Shaping a nanobody against a STAS domain

Our target was a STAS domain-containing protein from Candidatus Falkowbacteria, and the sequence shown may be just one domain of it.

Target sequence: MIKLSRKEIDMHSIPMEERGDIVILRLDGPLDPAHANALQHYLAILLTAGWKKVIIDMNEVSAILSYGCGTLTHLIKEAKQNGMQMKFFGFQPEPKAVLERNNIDKILPCYATEEEAIASFSS

The binder was a nanobody of 124 residues.

Starting design: QVQLQESGGGLVQAGGSLRLSCAASGRTDSIDLMGWFRQAPGKEREFVAAILWSGGFTYDADSVKGRFAISRDNAKNTVYLQMNSLKPEDTAVYYCAAKSFGGSGSLKVKFKYWGQGTQVTVSS

Folding the sequences together gives this model.
């Protein structure tokens, strides 16, 4: 029986920062299936803990794969259904083009900067 | 199926420490996430801490942050809750819970497996 090492599993740690009632998750690297799964689990824990305002930092995301697009679409829908506001900032040009080609840019609250994403909760 | 067995509860004076254990058995290869919840008399059950089964990410509720720490022993399929600087407000029945990878990516975590609970009583 082959077991995955802790290092292989830990490759998709997601740094998290709390800013008042907002939590920021800082993704790093391509949004492949393992990375998308990790994001899903972090969001599930945060929702369980009562967080309703989440910002995803995309500045260090170099690519979004097919699976990643589907996962983002699903997570945005699930967040809305559970009263969680899920916002994004800092898309690199290629990931942004992928979202546009898949028509998910229209349902995804995107901002240029972290400050703009944070400010958007204060309207 | 997964069975969860808690241990380590008891009576402790304020400022003291306890370590709760939760041993998982059965189809543990399907567990995604484990956590601790607590319920004081007359109150709703509240989230205390969670740990991803893989990856080691932990999250503690604000009410216990800095005082409690969740951890895991991979070899024993056991999750721990180290409780330090205990306060009378921490008095509750503590429950261990687990979630398996359920199908398609729901954010609403329904913890499917629960232990029977262990009483923690913190006297002043």
């Amino acid at each position: 029986m082959i077991k995955l090492s802790r290092k292989e599993i830990d490759m998709h740690s997601i740094p998290m920062e709390e800013r008042g009632d907002i939590v920021i998750l800082r993704l790093d690297g391509p949004l492949d299936p393992a990375h998308a799964n990790a994001l899903q689990h972090y969001l599930a824990i945060l929702l369980t803990a009562g967080w309703k305002k989440v910002i995803i930092d995309m500045n260090e995301v170099s690519a979004i794969l097919s699976y990643g697009c589907g996962t983002l679409t699903h997570l945005i829908k699930e967040a809305k259904q559970n009263g969680m506001q899920m916002k994004f900032f800092g898309f690199q040009p290629e990931p942004k083009a992928v979202l546009e080609r898949n028509n998910i840019d229209k349902i995804l609250p995107c901002y240029a900067t972290e400050e703009e994403a944070i400010a958007s909760f204060s309207s | 199926q997964v069975q969860l067995q808690e241990s380590g509860g008891g009576l402790v004076q304020a400022g003291g420490s306890l370590r709760l254990s939760c041993a998982a058995s059965g189809r543990t290869d399907s567990i995604d996430l484990m956590g601790w919840f607590r319920q004081a008399p007359g109150k709703e059950r509240e989230f205390v801490a969670a740990i991803l089964w893989s990856g080691g990410f932990t999250y503690d509720a604000d009410s216990v942050k800095g005082r409690f720490a969740i951890s895991r022993d991979n070899a024993k399929n056991t999750v721990y809750l180290q409780m330090n600087s205990l306060k009378p407000e921490d008095t509750a029945v503590y429950y261990c819970a687990a979630k398996s990878f359920g199908g398609s990516g729901s954010l609403k975590v329904k913890f499917k497996y629960w232990g029977q609970g262990t009483q923690v009583t913190v006297s002043s």

Nothing here was measured at the bench: every structure and every effect on binding was predicted. Residues are numbered sequentially along each chain, without an antibody numbering scheme.

The site centered on the target helix running from Q40 to A49. On one side lay a strand bearing M16 and E18, along with the loop residue W51; on the other lay a helical stretch bearing H74, L75, E78 and A79. The nanobody's CDR2 covered the strand side, its CDR3 reached across to the other, and framework residues rested on the end of the central helix. Each trial was built on the working design, the best up to that point, and compared with it.

Trial 1. Incorporating F57W was predicted to reduce affinity. In CDR2, F57 had nestled against the target's M16, Y42 and I45. With tryptophan there, the binder could not be placed with confidence, so we had no new contacts to read. A plausible inference was that the larger ring fitted this hydrophobic patch poorly. We kept the starting design.

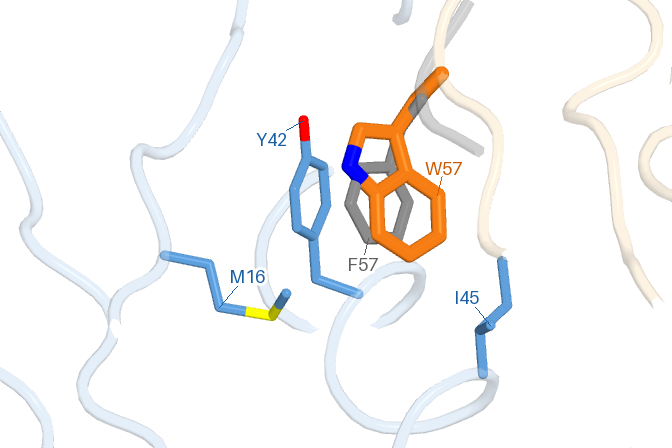
F57W beside the target's M16, Y42 and I45, with the old side chain in gray, the new one in orange and target residues in blue. Here and below, any dashes link polar atoms that lie close in one sampled model; only those that persist from model to model count as bonds in the text.

Trial 2. The predicted effect of G55F with V109W was strongly negative. G55, in CDR2, had made no steady contact, while V109, in CDR3, had leaned on the target's A44. No reliable pose emerged. Two bulky rings in place of small residues may have crowded the interface, but we could not blame either individually, and neither was kept.

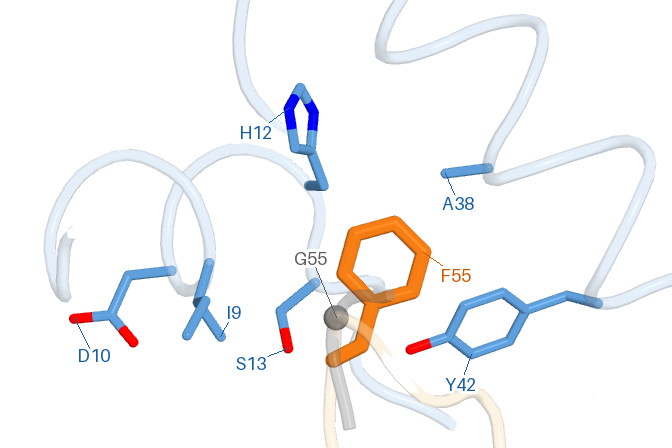
G55F, with the target's I9, D10, H12, S13, A38 and Y42.

Trial 3. In the variant carrying L52E and F57W, the modelled interaction was greatly weakened. L52, in CDR2, had lain against the target's H41, Y42 and I45, sharing much of its patch with F57. Again the pose was uncertain. The drop exceeded that for F57W alone, suggesting an added cost for putting a charge on a largely nonpolar surface. Both swaps were discarded.

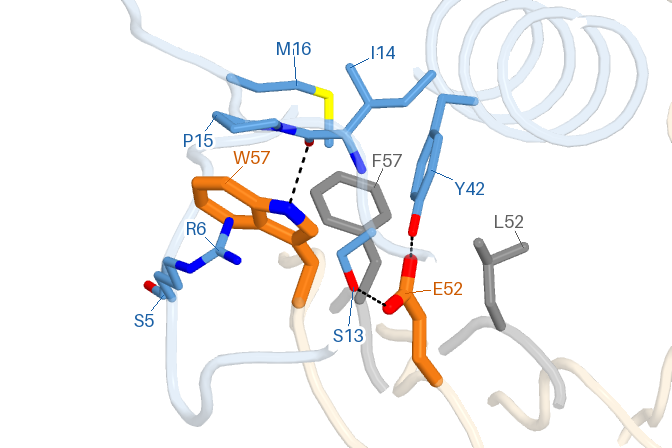
F57W and L52E, with the target's S5, R6, S13, I14, P15, M16 and Y42.

Trial 4. With F57W, Y59M and V109N made together, binding was likely to be poorer. Y59, in CDR2, had touched the target's M16, I45, L46, A49 and W51, and had hydrogen-bonded to E18 and W51. Methionine lacked its ring and hydroxyl, and asparagine put a polar group where valine had met A44. There was no trustworthy pose, and since F57W had already hurt alone, we learned little about the other two. The working design stood.

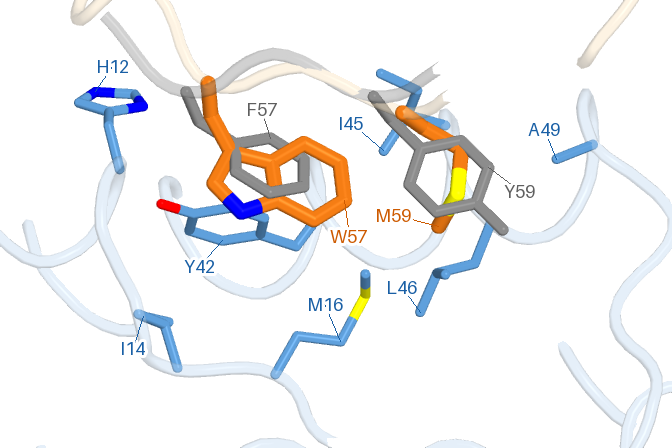
Y59M and F57W, with the target's H12, I14, M16, Y42, I45, L46 and A49.

Trial 5. Should the binder carry G105S, its affinity was expected to rise. In CDR3, the glycine had formed a backbone hydrogen bond to the target's H74; the serine formed one to Q40 instead. The binder's S104 lost its own backbone bond to H74, while its W53 gained contact with the target's R6. That exchange did not obviously explain the gain, though serine, being less flexible than glycine, may have steadied the loop. This became the working design.

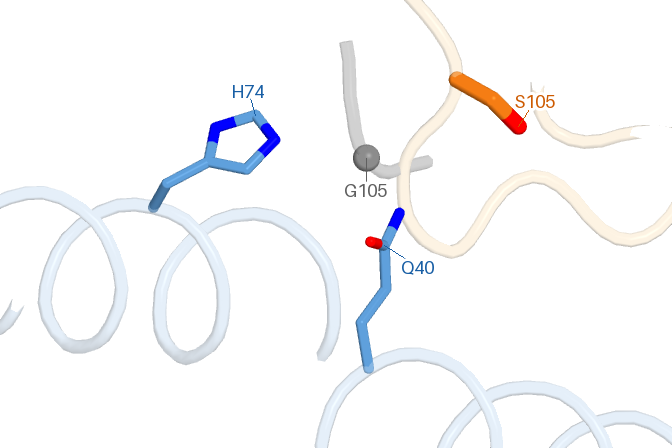
G105S, with the target's Q40 and H74.

Trial 6. Incorporating Y59K and L107N was predicted to cut affinity sharply. L107, in CDR3, had sat between the two helices, against the target's Q40, L43, A44, L75, E78 and A79. You might imagine lysine at 59 pairing with the target's E18, but no dependable pose appeared. Presumably it was costly to replace two well-packed side chains with ones that prefer water, although their shares could not be separated. Neither went forward.

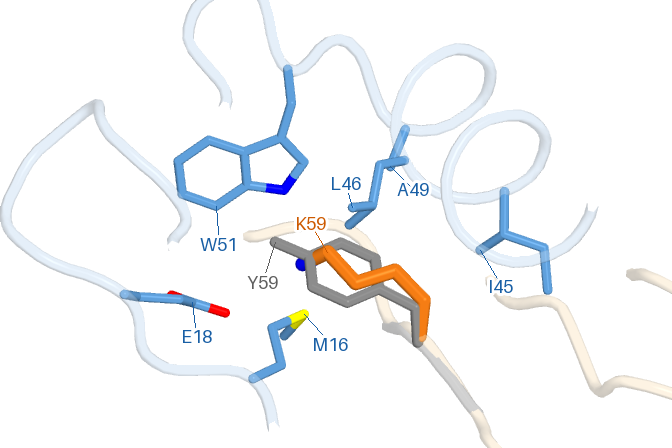
Y59K, with the variant laid onto the earlier design's pose, beside the target's M16, E18, I45, L46, A49 and W51.

Trial 7. The computed effect of G55D on binding was about neutral. Where glycine had no steady partner, aspartate hydrogen-bonded to the target's Y42. But the pose shifted, and the binder's D32, A50 and W53 lost their contacts with H41, I45 and R6, respectively. The new bond and those losses may have cancelled out, and we left the working design alone.

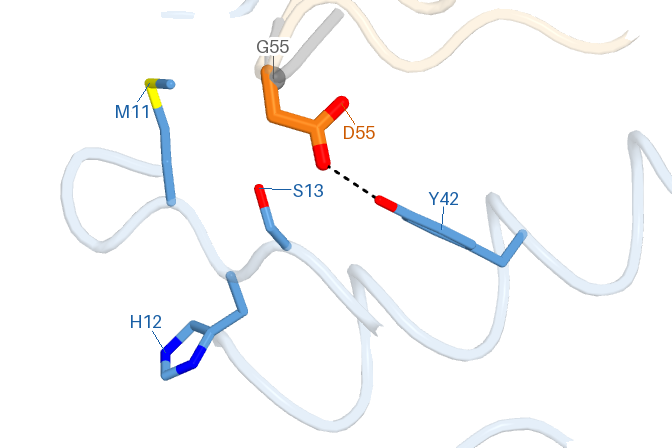
G55D, with the target's M11, H12, S13 and Y42.

Trial 8. In the variant combining G55D, V109L and K112Q, the predicted interaction was strengthened. D55 again bonded to the target's Y42, and also packed against it and S13. V109 had by then only grazed T48, whereas leucine settled onto A44 and I45. Position 112, in CDR3, had no steady contact before or after. As the pose shifted, the binder's D32 gained a hydrogen bond to H41 and S105 a backbone bond to H74, while F37 left T48, L52 left I45 and W53 left R6. Leucine's longer reach was an attractive explanation, but no variant isolated it. All three swaps entered the working design.

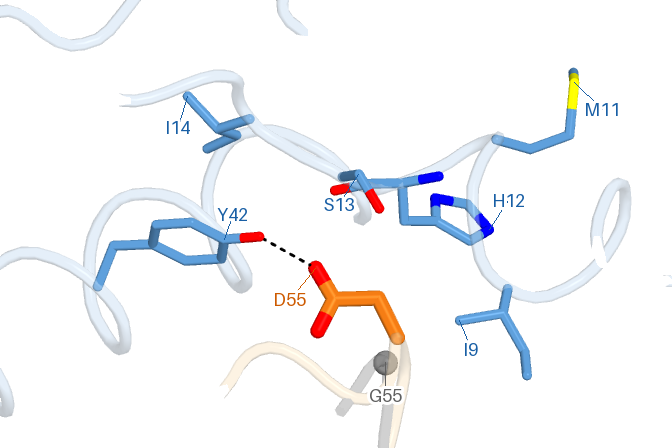
G55D, with the target's I9, M11, H12, S13, I14 and Y42.

Trial 9. With L52I and Y59W, binding was likely to be much poorer. I52 met the target's Y42 and I45, where leucine had met H41 and Y42. W59 retained only I45 from the tyrosine's broad footprint, giving up the hydrogen bonds to E18 and W51. The pose moved, and the binder's S105 lost its backbone bond to Q40. The contacts cast more suspicion on position 59, without proving it responsible. We dropped both swaps.

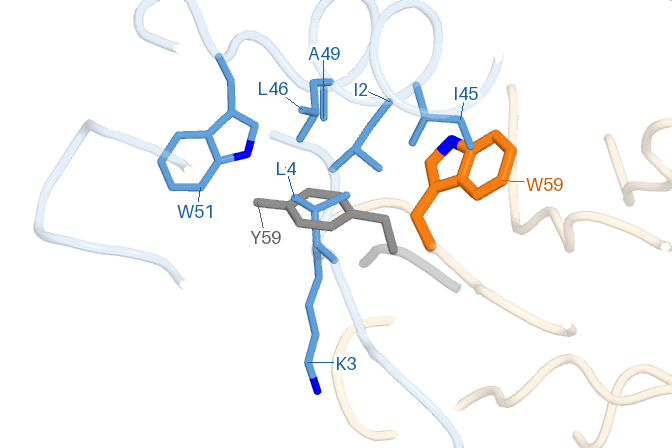
Y59W, with the target's I2, K3, L4, I45, L46, A49 and W51.

Trial 10. Should the binder carry D55L and L109I, its affinity was expected to fall steeply. I109 touched the target's A44 and I45 just as leucine had. L55, however, could not hydrogen-bond to Y42, and in a shifted pose it lay against A34 and H35. The binder's A50 also lost I45, and L52 lost Y42. A greasy residue at 55 may have drawn CDR2 out of place, though the isoleucine could have contributed. The working design was unchanged.

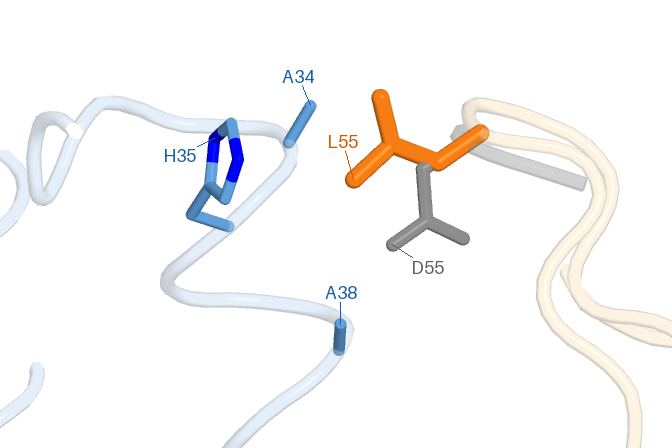
D55L, with the old binder laid onto the new pose, beside the target's A34, H35 and A38.

Trial 11. Incorporating Y59F was predicted to reduce affinity greatly. Notice that this removed only a hydroxyl. The ring still packed, now on the target's M16, Y42, I45 and L46, but the hydrogen bonds to E18 and W51 vanished. The pose shifted: the binder's L109 gained T48, but D32 lost its bond to H41, A50 lost I45 and L52 lost H41. We inferred that the hydroxyl held the ring in register, consistent with every other replacement tried here. Tyrosine stayed.

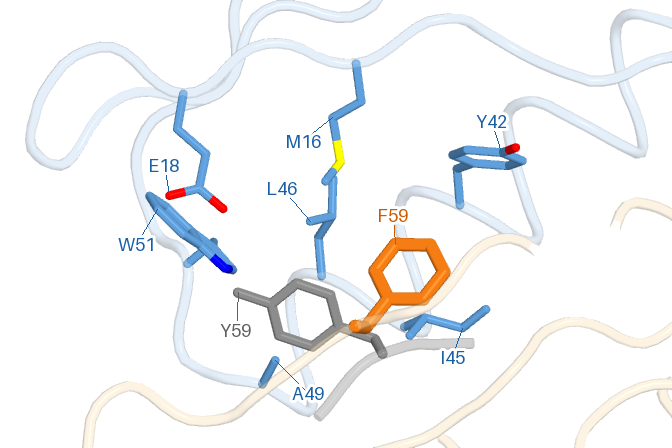
Y59F, with the target's M16, E18, Y42, I45, L46, A49 and W51.

Trial 12. The modelled effect of D32E with L109S was negative. In CDR1, glutamate still touched the target's H41 but lacked the aspartate's hydrogen bond. Serine at 109 made no steady contact, leaving behind leucine's packing on A44 and I45. The binder's F37 regained T48, evidently too little to compensate. Either swap could have contributed, and we kept neither.

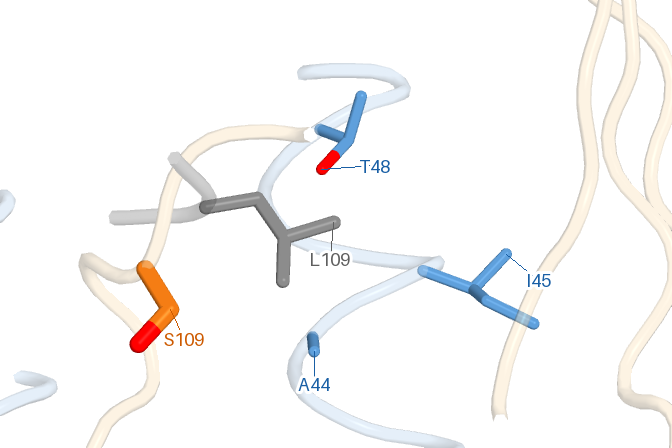
L109S, with the target's A44, I45 and T48.

Trial 13. In the D32I variant, the predicted interaction was roughly preserved. Isoleucine packed on the target's H41 without a hydrogen bond; elsewhere, the binder's L109 gained T48 and S105 lost its backbone bond to Q40. The bond to H41 thus seemed dispensable, which pointed toward L109S as the likelier problem in the previous trial. With no clear gain, D32 remained.

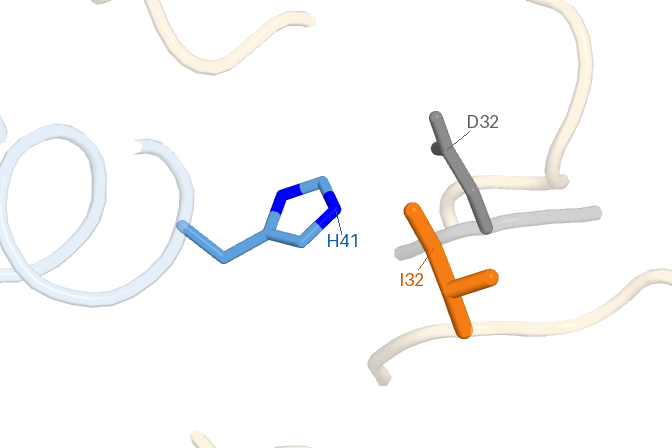
D32I, with the target's H41.

Trial 14. With S100N and G102S, binding was likely to be better. Neither CDR3 position touched the target steadily, before or after. Yet nearby, the binder's F101 gained packing on the target's H41, and S104 a backbone bond to Q40. Meanwhile D32 lost its bond to H41, A50 left I45 and D55 left S13. The benefit was perhaps indirect, through the shape of the loop, and could not be assigned to one swap. Both joined the working design.

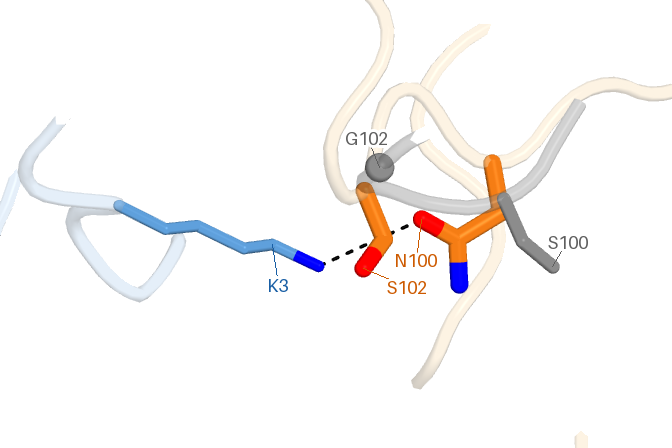
S100N and G102S, with the target's K3.

Trial 15. Should the binder carry S105G and L109Y, its affinity was expected to fall a long way. Glycine kept the backbone bond to the target's H74 and added one to Q40, but lost serine's packing on H74, and the binder's S104 let go of Q40. Tyrosine at 109 lay on L47 and T48 rather than A44 and I45. The binder's Y59 gained I45 and F101 gained A44, to no avail. A looser loop and an oversized ring were both plausible causes, and neither swap was kept.

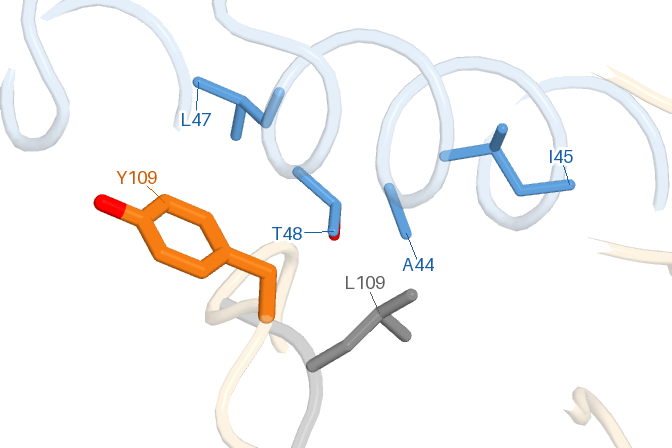
L109Y, with the target's A44, I45, L47 and T48.

The best design overall was therefore the one from trial 14, carrying G55D, S100N, G102S, G105S, V109L and K112Q. It was predicted to bind far better than the start, with moderate confidence in the modelled interface.

Final design: QVQLQESGGGLVQAGGSLRLSCAASGRTDSIDLMGWFRQAPGKEREFVAAILWSDGFTYDADSVKGRFAISRDNAKNTVYLQMNSLKPEDTAVYYCAAKNFSGSSSLKLKFQYWGQGTQVTVSS

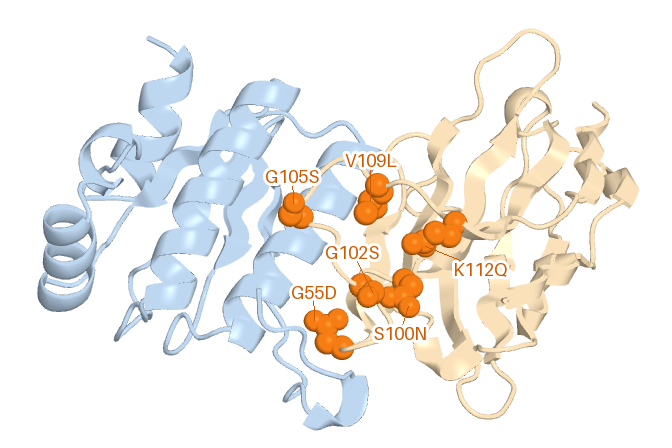
The whole final complex, with the target in pale blue, the binder in pale orange and side chains that differ from the start as orange spheres.

So what did this target want from a binder? Above all, the predictions favored tyrosine at binder position 59, with its ring on the target's M16, L46 and A49 and hydrogen bonds to E18 and W51. Around it they favored hydrophobic residues of moderate size: F57 and L52 over the target's Y42 and I45, L107 between the helices, and L109 on A44 and I45, although the evidence for the leucines came from combined swaps. The binder's L33, F37 and F47 added packing, and K65 formed a salt bridge with E18, but these went untested.

At the edges, the predictions favored small polar residues: serine at 105, and, in combination with other swaps, aspartate at 55 facing the target's Y42 and asparagine and serine at 100 and 102. Position 32 tolerated isoleucine. They argued against losing the hydroxyl at 59 or enlarging the ring at 57 and, less directly, against charged or polar residues at 52, 107 and 109, greasy ones at 55, and large aromatics at 109.